User: How does this antibody Fv sit on its target, a bacterial DUF4160 domain-containing protein?

Target: MPTICMFRGIKVYINYRDHLPPHFHAEYGEYSCCITIDDIELLNGCMPNKQLKMLYGWAALHQEELKEDWYLAKLQKELFSIEPLK

Starting design: VH: EVQLVQSGAEVKKPGESLKISCKGSGYTFTSSNIGWVRQMPGKGLEWMGDINPKNSKITYSEKFKVQVTISADKSISTAYLQWSSLKASDTAMYYCARKAERISPDSGLALDYWGQGTLVTVSS VL: DIVMTQTPLSLSVTPGQPASISCRSSQSPKDGYPDLGLHWYLQKPGQSPQLLIYKASKRASGVPDRFSGSGSGTDFTLKISRVEAEDVGVYYCSQYHEGPLTFGQGTKVEIK

Predicted starting complex, target first:
């Protein structure tokens, strides 16, 4: 599973040819979730509230890059890394 | 400066084999796929396929999959297009082009640099 | 395969006047970002194609700002705000979003 970002103990990745809608995955300790790229909404899973807010902010800042990684993943091409949340 | 330099024009007879080349320079050859595009006389552009020179993975258009072979030799930064048995209908201009695959949000997998073309004429 | 349909196929323009070329895909990708794989090329007479617009709206290096691209979904447009003599040639759109890369049939632009 290609990791596209890591910050503050959170691992973010996009799966190749994943199901609709466009989304990314996040892992933090024992927690995992999926967040939509277009609306930046929790799709499923669980994430502590603080980390979820950080993910929403990060995704809003990098939404165009997330769309490009989703596009590349659909074509089974190498994904690029996105700048971590500072 | 990125350049793709193709081998020269070819005049062939039906049934002959042919291998044409595309040499890349001015960039890391293995960082981008090289695609092949056919343009029949007076016609538009047709994508034939492309190759990843790093791992030799090839993607063919279904139309061309059994008609041509795409290959590369990364040690000399060169991609190839070849026919085992040419037909008169293979008469066309053939371009190589670089796919901008690595890895800027701005690349979009566009064909950002093109060779000068190789005219292949197949006639009895 | 996705068919890209360009309209018009031929365009004769008075110098200094605007021109507009449409490119429409045969299928709307439900889950993708079709603009990210939508590009425009110009083939000037006797030359190789050259990248003009990529990702629907971004100008390639050295392309004058009189060229602009727009669109989303299945419907994309290339505009030239003021056509000049060096703009003569055949314009092709392409998509690389689903299935194999495909080109539109081309739009020939000439000066009247």
């Amino acid at each position: 599973m290609p990791t596209i970002c890591m910050f503050r103990g959170i691992k973010v990745y996009i799966n190749y040819r994943d199901h609709l809608p466009p989304h990314f995955h996040a892992e933090y300790g024992e927690y995992s979730c999926c967040i939509t790229i277009d609306d930046i909404e929790l799709l499923n899973g669980c994430m502590p509230n603080k980390q979820l807010k950080m993910l929403y902010g990060w995704a809003a800042l990098h939404q165009e890059e997330l769309k490009e990684d989703w596009y590349l993943a659909k074509l089974q091409k190498e994904l690029f890394s996105i700048e971590p949340l500072k | 400066e990125v350049q793709l330099v193709q081998s020269g024009a070819e005049v062939k007879k039906p049934g002959e084999s042919l291998k044409i080349s595309c040499k890349g320079s001015g960039y890391t050859f293995t960082s981008s796929n090289i695609g092949w595009v056919r343009q029949m006389p007076g016609k538009g552009l047709e994508w034939m396929g492309d190759i990843n020179p790093k791992n030799s993975k090839i993607t063919y258009s279904e139309k061309f999959k059994v008609q041509v072979t795409i290959s590369a030799d990364k040690s000399i930064s060169t991609a190839y297009l070849q026919w085992s048995s040419l037909k008169a209908s293979d008469t066309a201009m053939y371009y190589c082009a670089r796919k901008a695959e690595r890895i800027s949000p701005d690349s979009g997998l566009a064909l950002d640099y093109w060779g000068q073309g190789t005219l292949v004429t197949v006639s009895s | 395969d996705i068919v890209m349909t360009q309209t018009p196929l031929s365009l004769s323009v008075t110098p200094g006047q605007p021109a507009s070329i449409s490119c429409r895909s045969s299928q709307s990708p439900k889950d993708g970002y079709p603009d990210l794989g939508l590009h425009w090329y110009l083939q000037k007479p006797g030359q190789s194609p050259q990248l003009l617009i990529y990702k629907a709206s971004k100008r390639a290096s050295g392309v004058p700002d009189r060229f602009s691209g727009s669109g989303s979904g299945t419907d994309f447009t290339l505009k030239i705000s003021r056509v000049e003599a060096e703009d003569v040639g055949v314009y092709y759109c392409s998509q690389y979003h689903e299935g194999p890369l495909t080109f539109g049939q081309g739009t020939k632009v000439e000066i009247k």

Reply: Structures and the effects of edits are all inferred from predictions, not measured. HC and LC mark the binder's heavy and light chains, each numbered sequentially; unprefixed residues are the target's.

The light chain lies along a target helix. LC Y33 nestles against P22, D38, K67 and W70, hydrogen-bonding to D38, while LC L36 rests on K67, E68 and Y71. LC Y96 meets L75 and makes a backbone hydrogen bond with Y71. Salt bridges join LC D31 and LC E98 to K74, and LC K55 to E68. From CDR-H3, HC L109 covers Y71, L72 and K77, HC P105 meets F80, and HC R102 pairs with E78.

User: What does HC I103D/LC L38R do as a first step?

Reply: Predicted affinity is about the same. HC I103, in CDR-H3, only grazes F80, so the aspartate gives up little. Neither side chain at LC 38, in CDR-L1, engages the target. The LC D31 salt bridge to K74 disappears without evident cost.

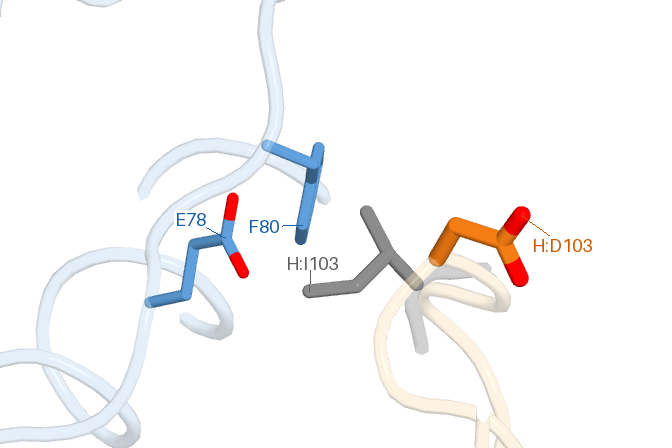
HC I103D near E78 and F80, with the old side chain gray, the new one orange and target residues blue. These views use one predicted model apiece and draw its polar contacts as dashes; the text goes by what most predictions agree on, which may be fewer bonds.

User: And HC I103L?

Reply: It leaves predicted affinity essentially unchanged. Leucine, similarly sized and nonpolar, brushes F80 as isoleucine does. LC D31 again loses its bridge to K74.

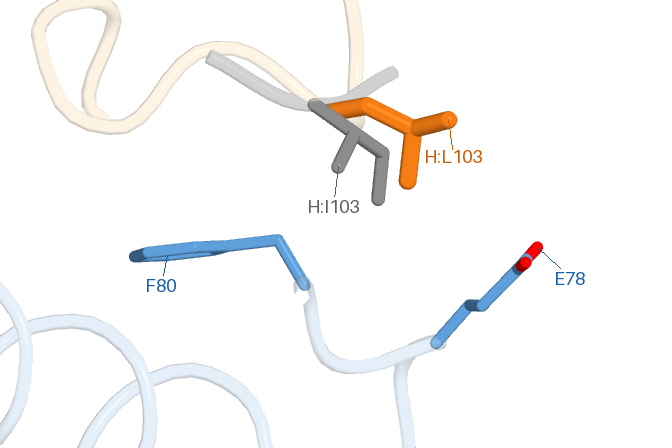
HC I103L beside E78 and F80.

User: What about HC E101Q?

Reply: Predicted affinity holds level. This CDR-H3 position has no lasting target contact, whether charged or neutral. LC Y96 gains a hydrogen bond to K77, with no apparent benefit.

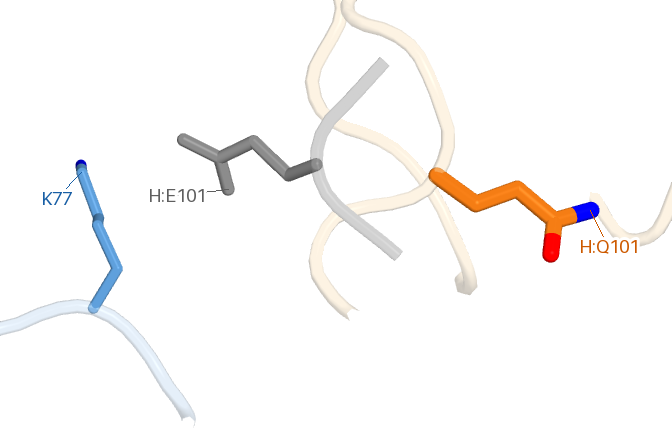
HC E101Q with the target's K77.

User: How does LC Y33D/Y96V fare?

Reply: Predicted affinity is far lower. The binder can no longer be placed reliably, so its new contacts are unknown. Removing the rings that meet W70 from CDR-L1 and L75 from CDR-L3 probably costs packing, but this step cannot separate the edits.

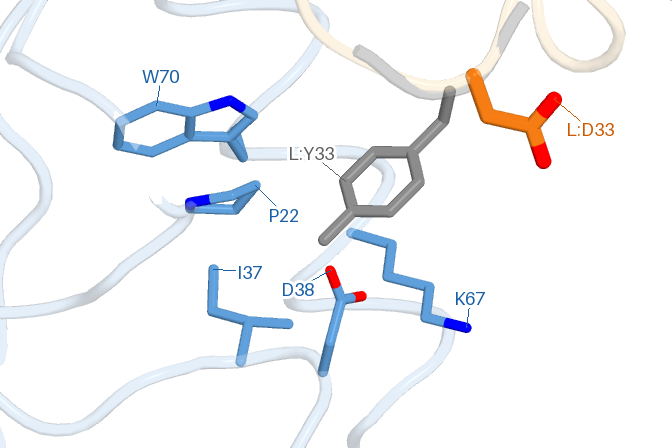
LC Y33D among P22, I37, D38, K67 and W70.

User: And LC L36D/H97G?

Reply: This gives much lower predicted affinity, with no dependable pose. In CDR-L1, aspartate would put a negative charge beside E68, where leucine offers a nonpolar surface. In CDR-L3, glycine removes a side chain that skims Y71, K74 and L75, and may loosen the loop. Either edit could be responsible.

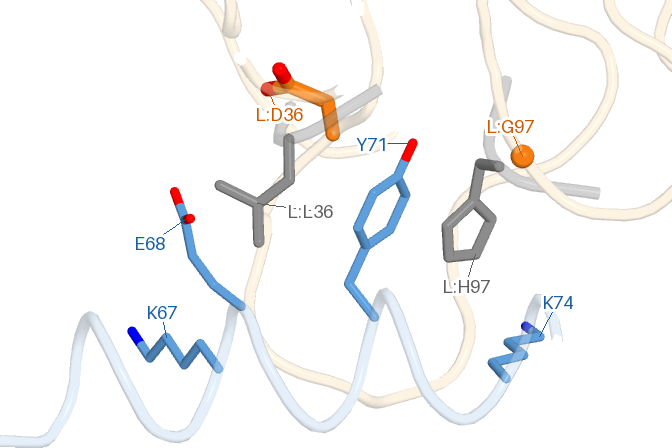
LC L36D/H97G laid onto the earlier design's pose, with K67, E68, Y71 and K74.

User: What happens with HC I103T?

Reply: There is no real change in predicted affinity. The smaller, more polar threonine loses the faint touch on F80, which seems dispensable.

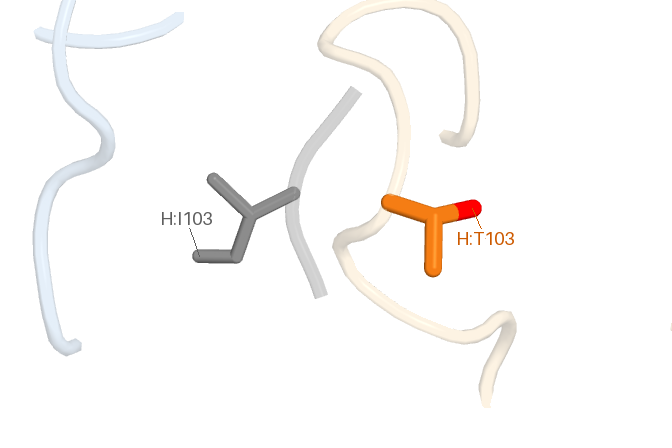
HC I103T, with the old binder laid onto the new pose.

User: What about LC G32N?

Reply: Predicted affinity stays about where it is. Neither residue at this CDR-L1 position holds on to the target, and new packing between LC Y96 and K77 makes no clear difference.

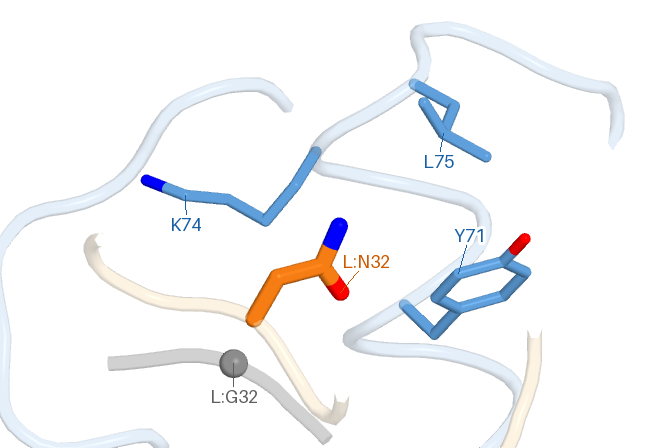
LC G32N with Y71, K74 and L75.

User: What comes of LC Y33N/L36F?

Reply: Far lower predicted affinity, and an uncertain placement. Asparagine removes the ring lying against P22 and W70, while phenylalanine adds bulk where leucine meets the helix. Their effects cannot be told apart here.

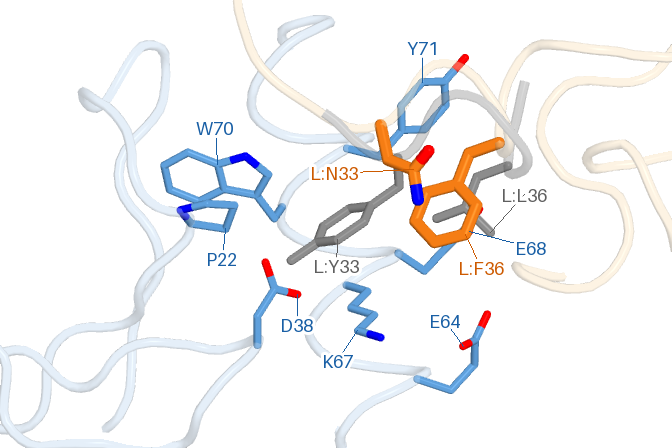
LC Y33N/L36F amid P22, D38, K67, E68, W70 and Y71.

User: And LC Y33N alone?

Reply: Predicted affinity is again far lower, with no reliable pose. Asparagine can form hydrogen bonds, but probably lacks the reach to D38 and the broad face that tyrosine lays against P22, K67 and W70. This edit could account for the previous loss, leaving the effect of LC L36F unresolved.

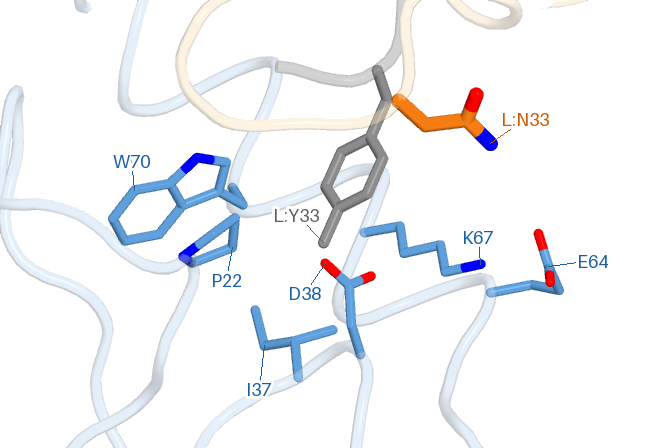
LC Y33N laid onto the earlier design's pose, near P22, D38, K67 and W70.

User: What does HC I103D do by itself?

Reply: Predicted affinity hardly moves, although the glancing F80 contact goes. The position tolerates nonpolar, polar and acidic side chains, suggesting it contributes little. The starting sequence remains the working design.

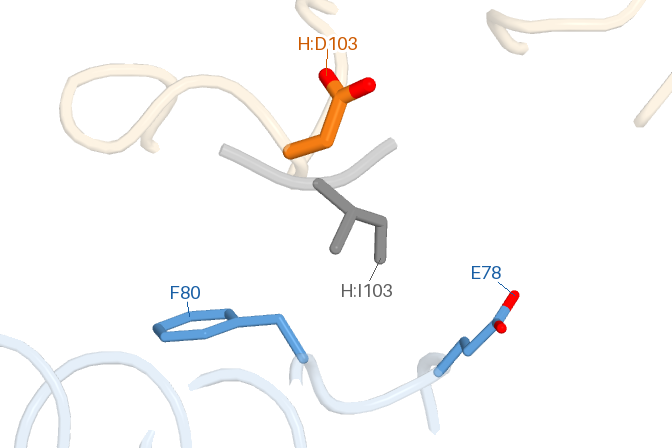
HC I103D alongside E78 and F80.

User: How about LC G99D?

Reply: Predicted affinity is higher, and the edit enters the working design. In CDR-L3, glycine has no stable target contact, and aspartate just brushes L75. LC Y96 gains a hydrogen bond to K77, while LC L36 leaves E68. These contacts do not readily explain the gain, since the same bond appears with HC E101Q to no effect.

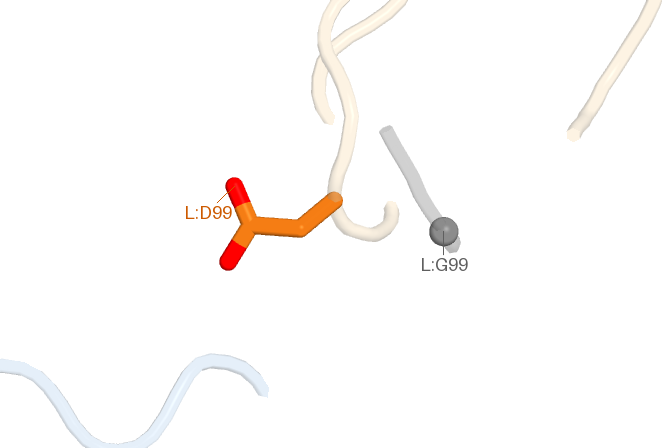
A close-up of LC G99D.

User: What does HC N33D/D106H do on top of that?

Reply: The pair gives higher predicted affinity, and both edits are carried forward. Neither original residue keeps contact with the target. Now HC D33, in CDR-H1, forms a salt bridge with K77, and HC H106, in CDR-H3, lies against E65, E68 and F80. An acid complements the lysine, and histidine probably suits the glutamates better than aspartate does, though neither edit can be credited alone.

Relative to the previous working design, HC L109 gains packing with K77 and LC D31 with W70, while LC Y96 loses its hydrogen bond to K77.

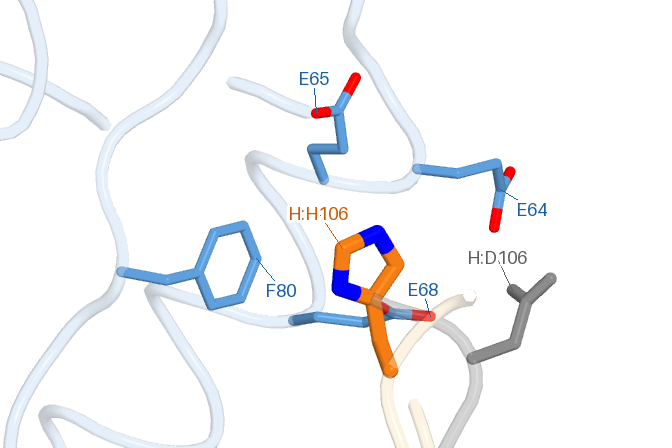
HC D106H with E64, E65, E68 and F80.

User: And LC Y33P?

Reply: Predicted affinity ends up much lower, so the tyrosine stays. Proline, lacking the aromatic ring and hydroxyl, keeps neither the packing nor the D38 hydrogen bond, which likely explains the loss. LC L36 also slips off K67, although LC D31 picks up L20.

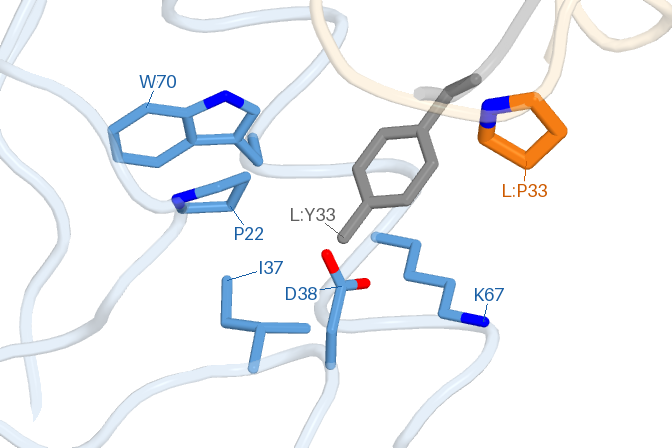
LC Y33P near P22, I37, D38, K67 and W70.

User: What is the result of LC K30L/Y96L?

Reply: Lower predicted affinity, so neither edit is kept. LC 30, in CDR-L1, grazes L20 with either side chain. LC L96 retains the backbone hydrogen bond with Y71 but loses the tyrosine's packing against L75 and K77, and LC D31 comes away from W70. The missing ring is a plausible cause, though this step does not isolate it.

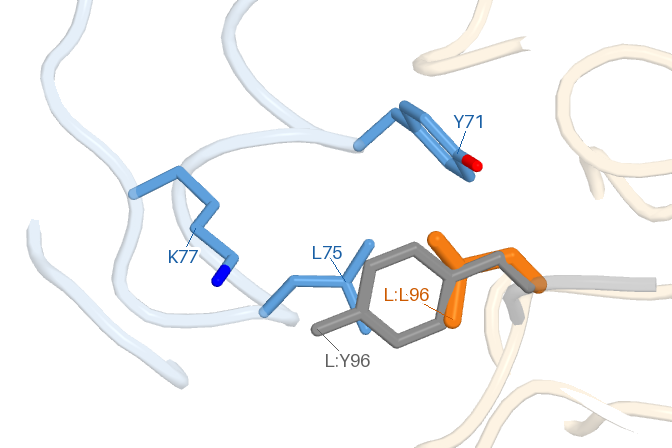
LC Y96L with Y71, L75 and K77.

User: What about HC K99E?

Reply: With this edit predicted affinity is higher, and it joins the working design. The CDR-H3 lysine holds a positive charge close to K77, whereas glutamate forms a salt bridge with it, presumably turning repulsion into attraction.

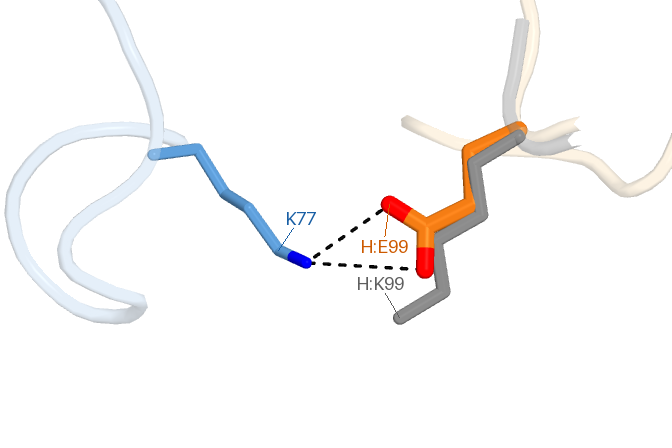
HC K99E beside the target's K77.

User: Which design comes out best, and what does this target want?

Reply: The best carries HC N33D/K99E/D106H and LC G99D, with a confidently modelled interface and far higher predicted affinity than the start.

Final design: VH: EVQLVQSGAEVKKPGESLKISCKGSGYTFTSSDIGWVRQMPGKGLEWMGDINPKNSKITYSEKFKVQVTISADKSISTAYLQWSSLKASDTAMYYCAREAERISPHSGLALDYWGQGTLVTVSS VL: DIVMTQTPLSLSVTPGQPASISCRSSQSPKDGYPDLGLHWYLQKPGQSPQLLIYKASKRASGVPDRFSGSGSGTDFTLKISRVEAEDVGVYYCSQYHEDPLTFGQGTKVEIK

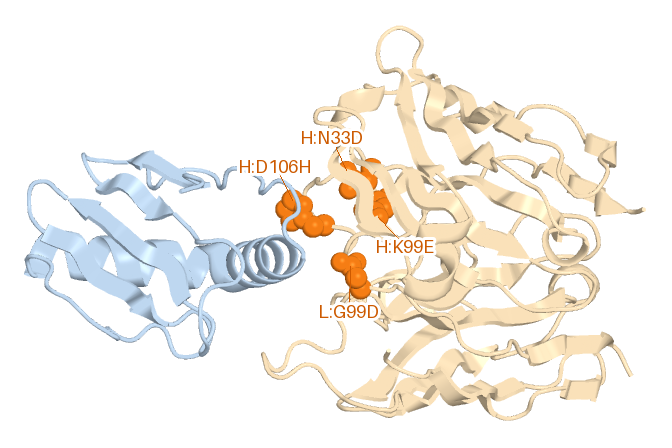
The final complex, with the target pale blue, the binder pale orange and side chains that differ from the start as orange spheres.

The predictions favor acidic side chains around K77, supplied here by HC D33, HC D50 and HC E99. Complementary charges also pair LC D31 with K74, LC K55 with E68 and HC K54 with E78. Aspartate is preferred to glycine at LC 99, for unclear reasons.

For packing, they most clearly favor tyrosine at LC 33, with its ring against P22, K67 and W70 and its hydrogen bond to D38. Paired edits give more tentative support to an aromatic ring at LC 96, a nonpolar side chain at LC 36 and histidine at HC 106. HC L109, never varied, covers Y71 and L72, while HC 103 accepts varied chemistry. The predictions argue against stripping the light chain's interface tyrosines or placing a positive charge beside K77.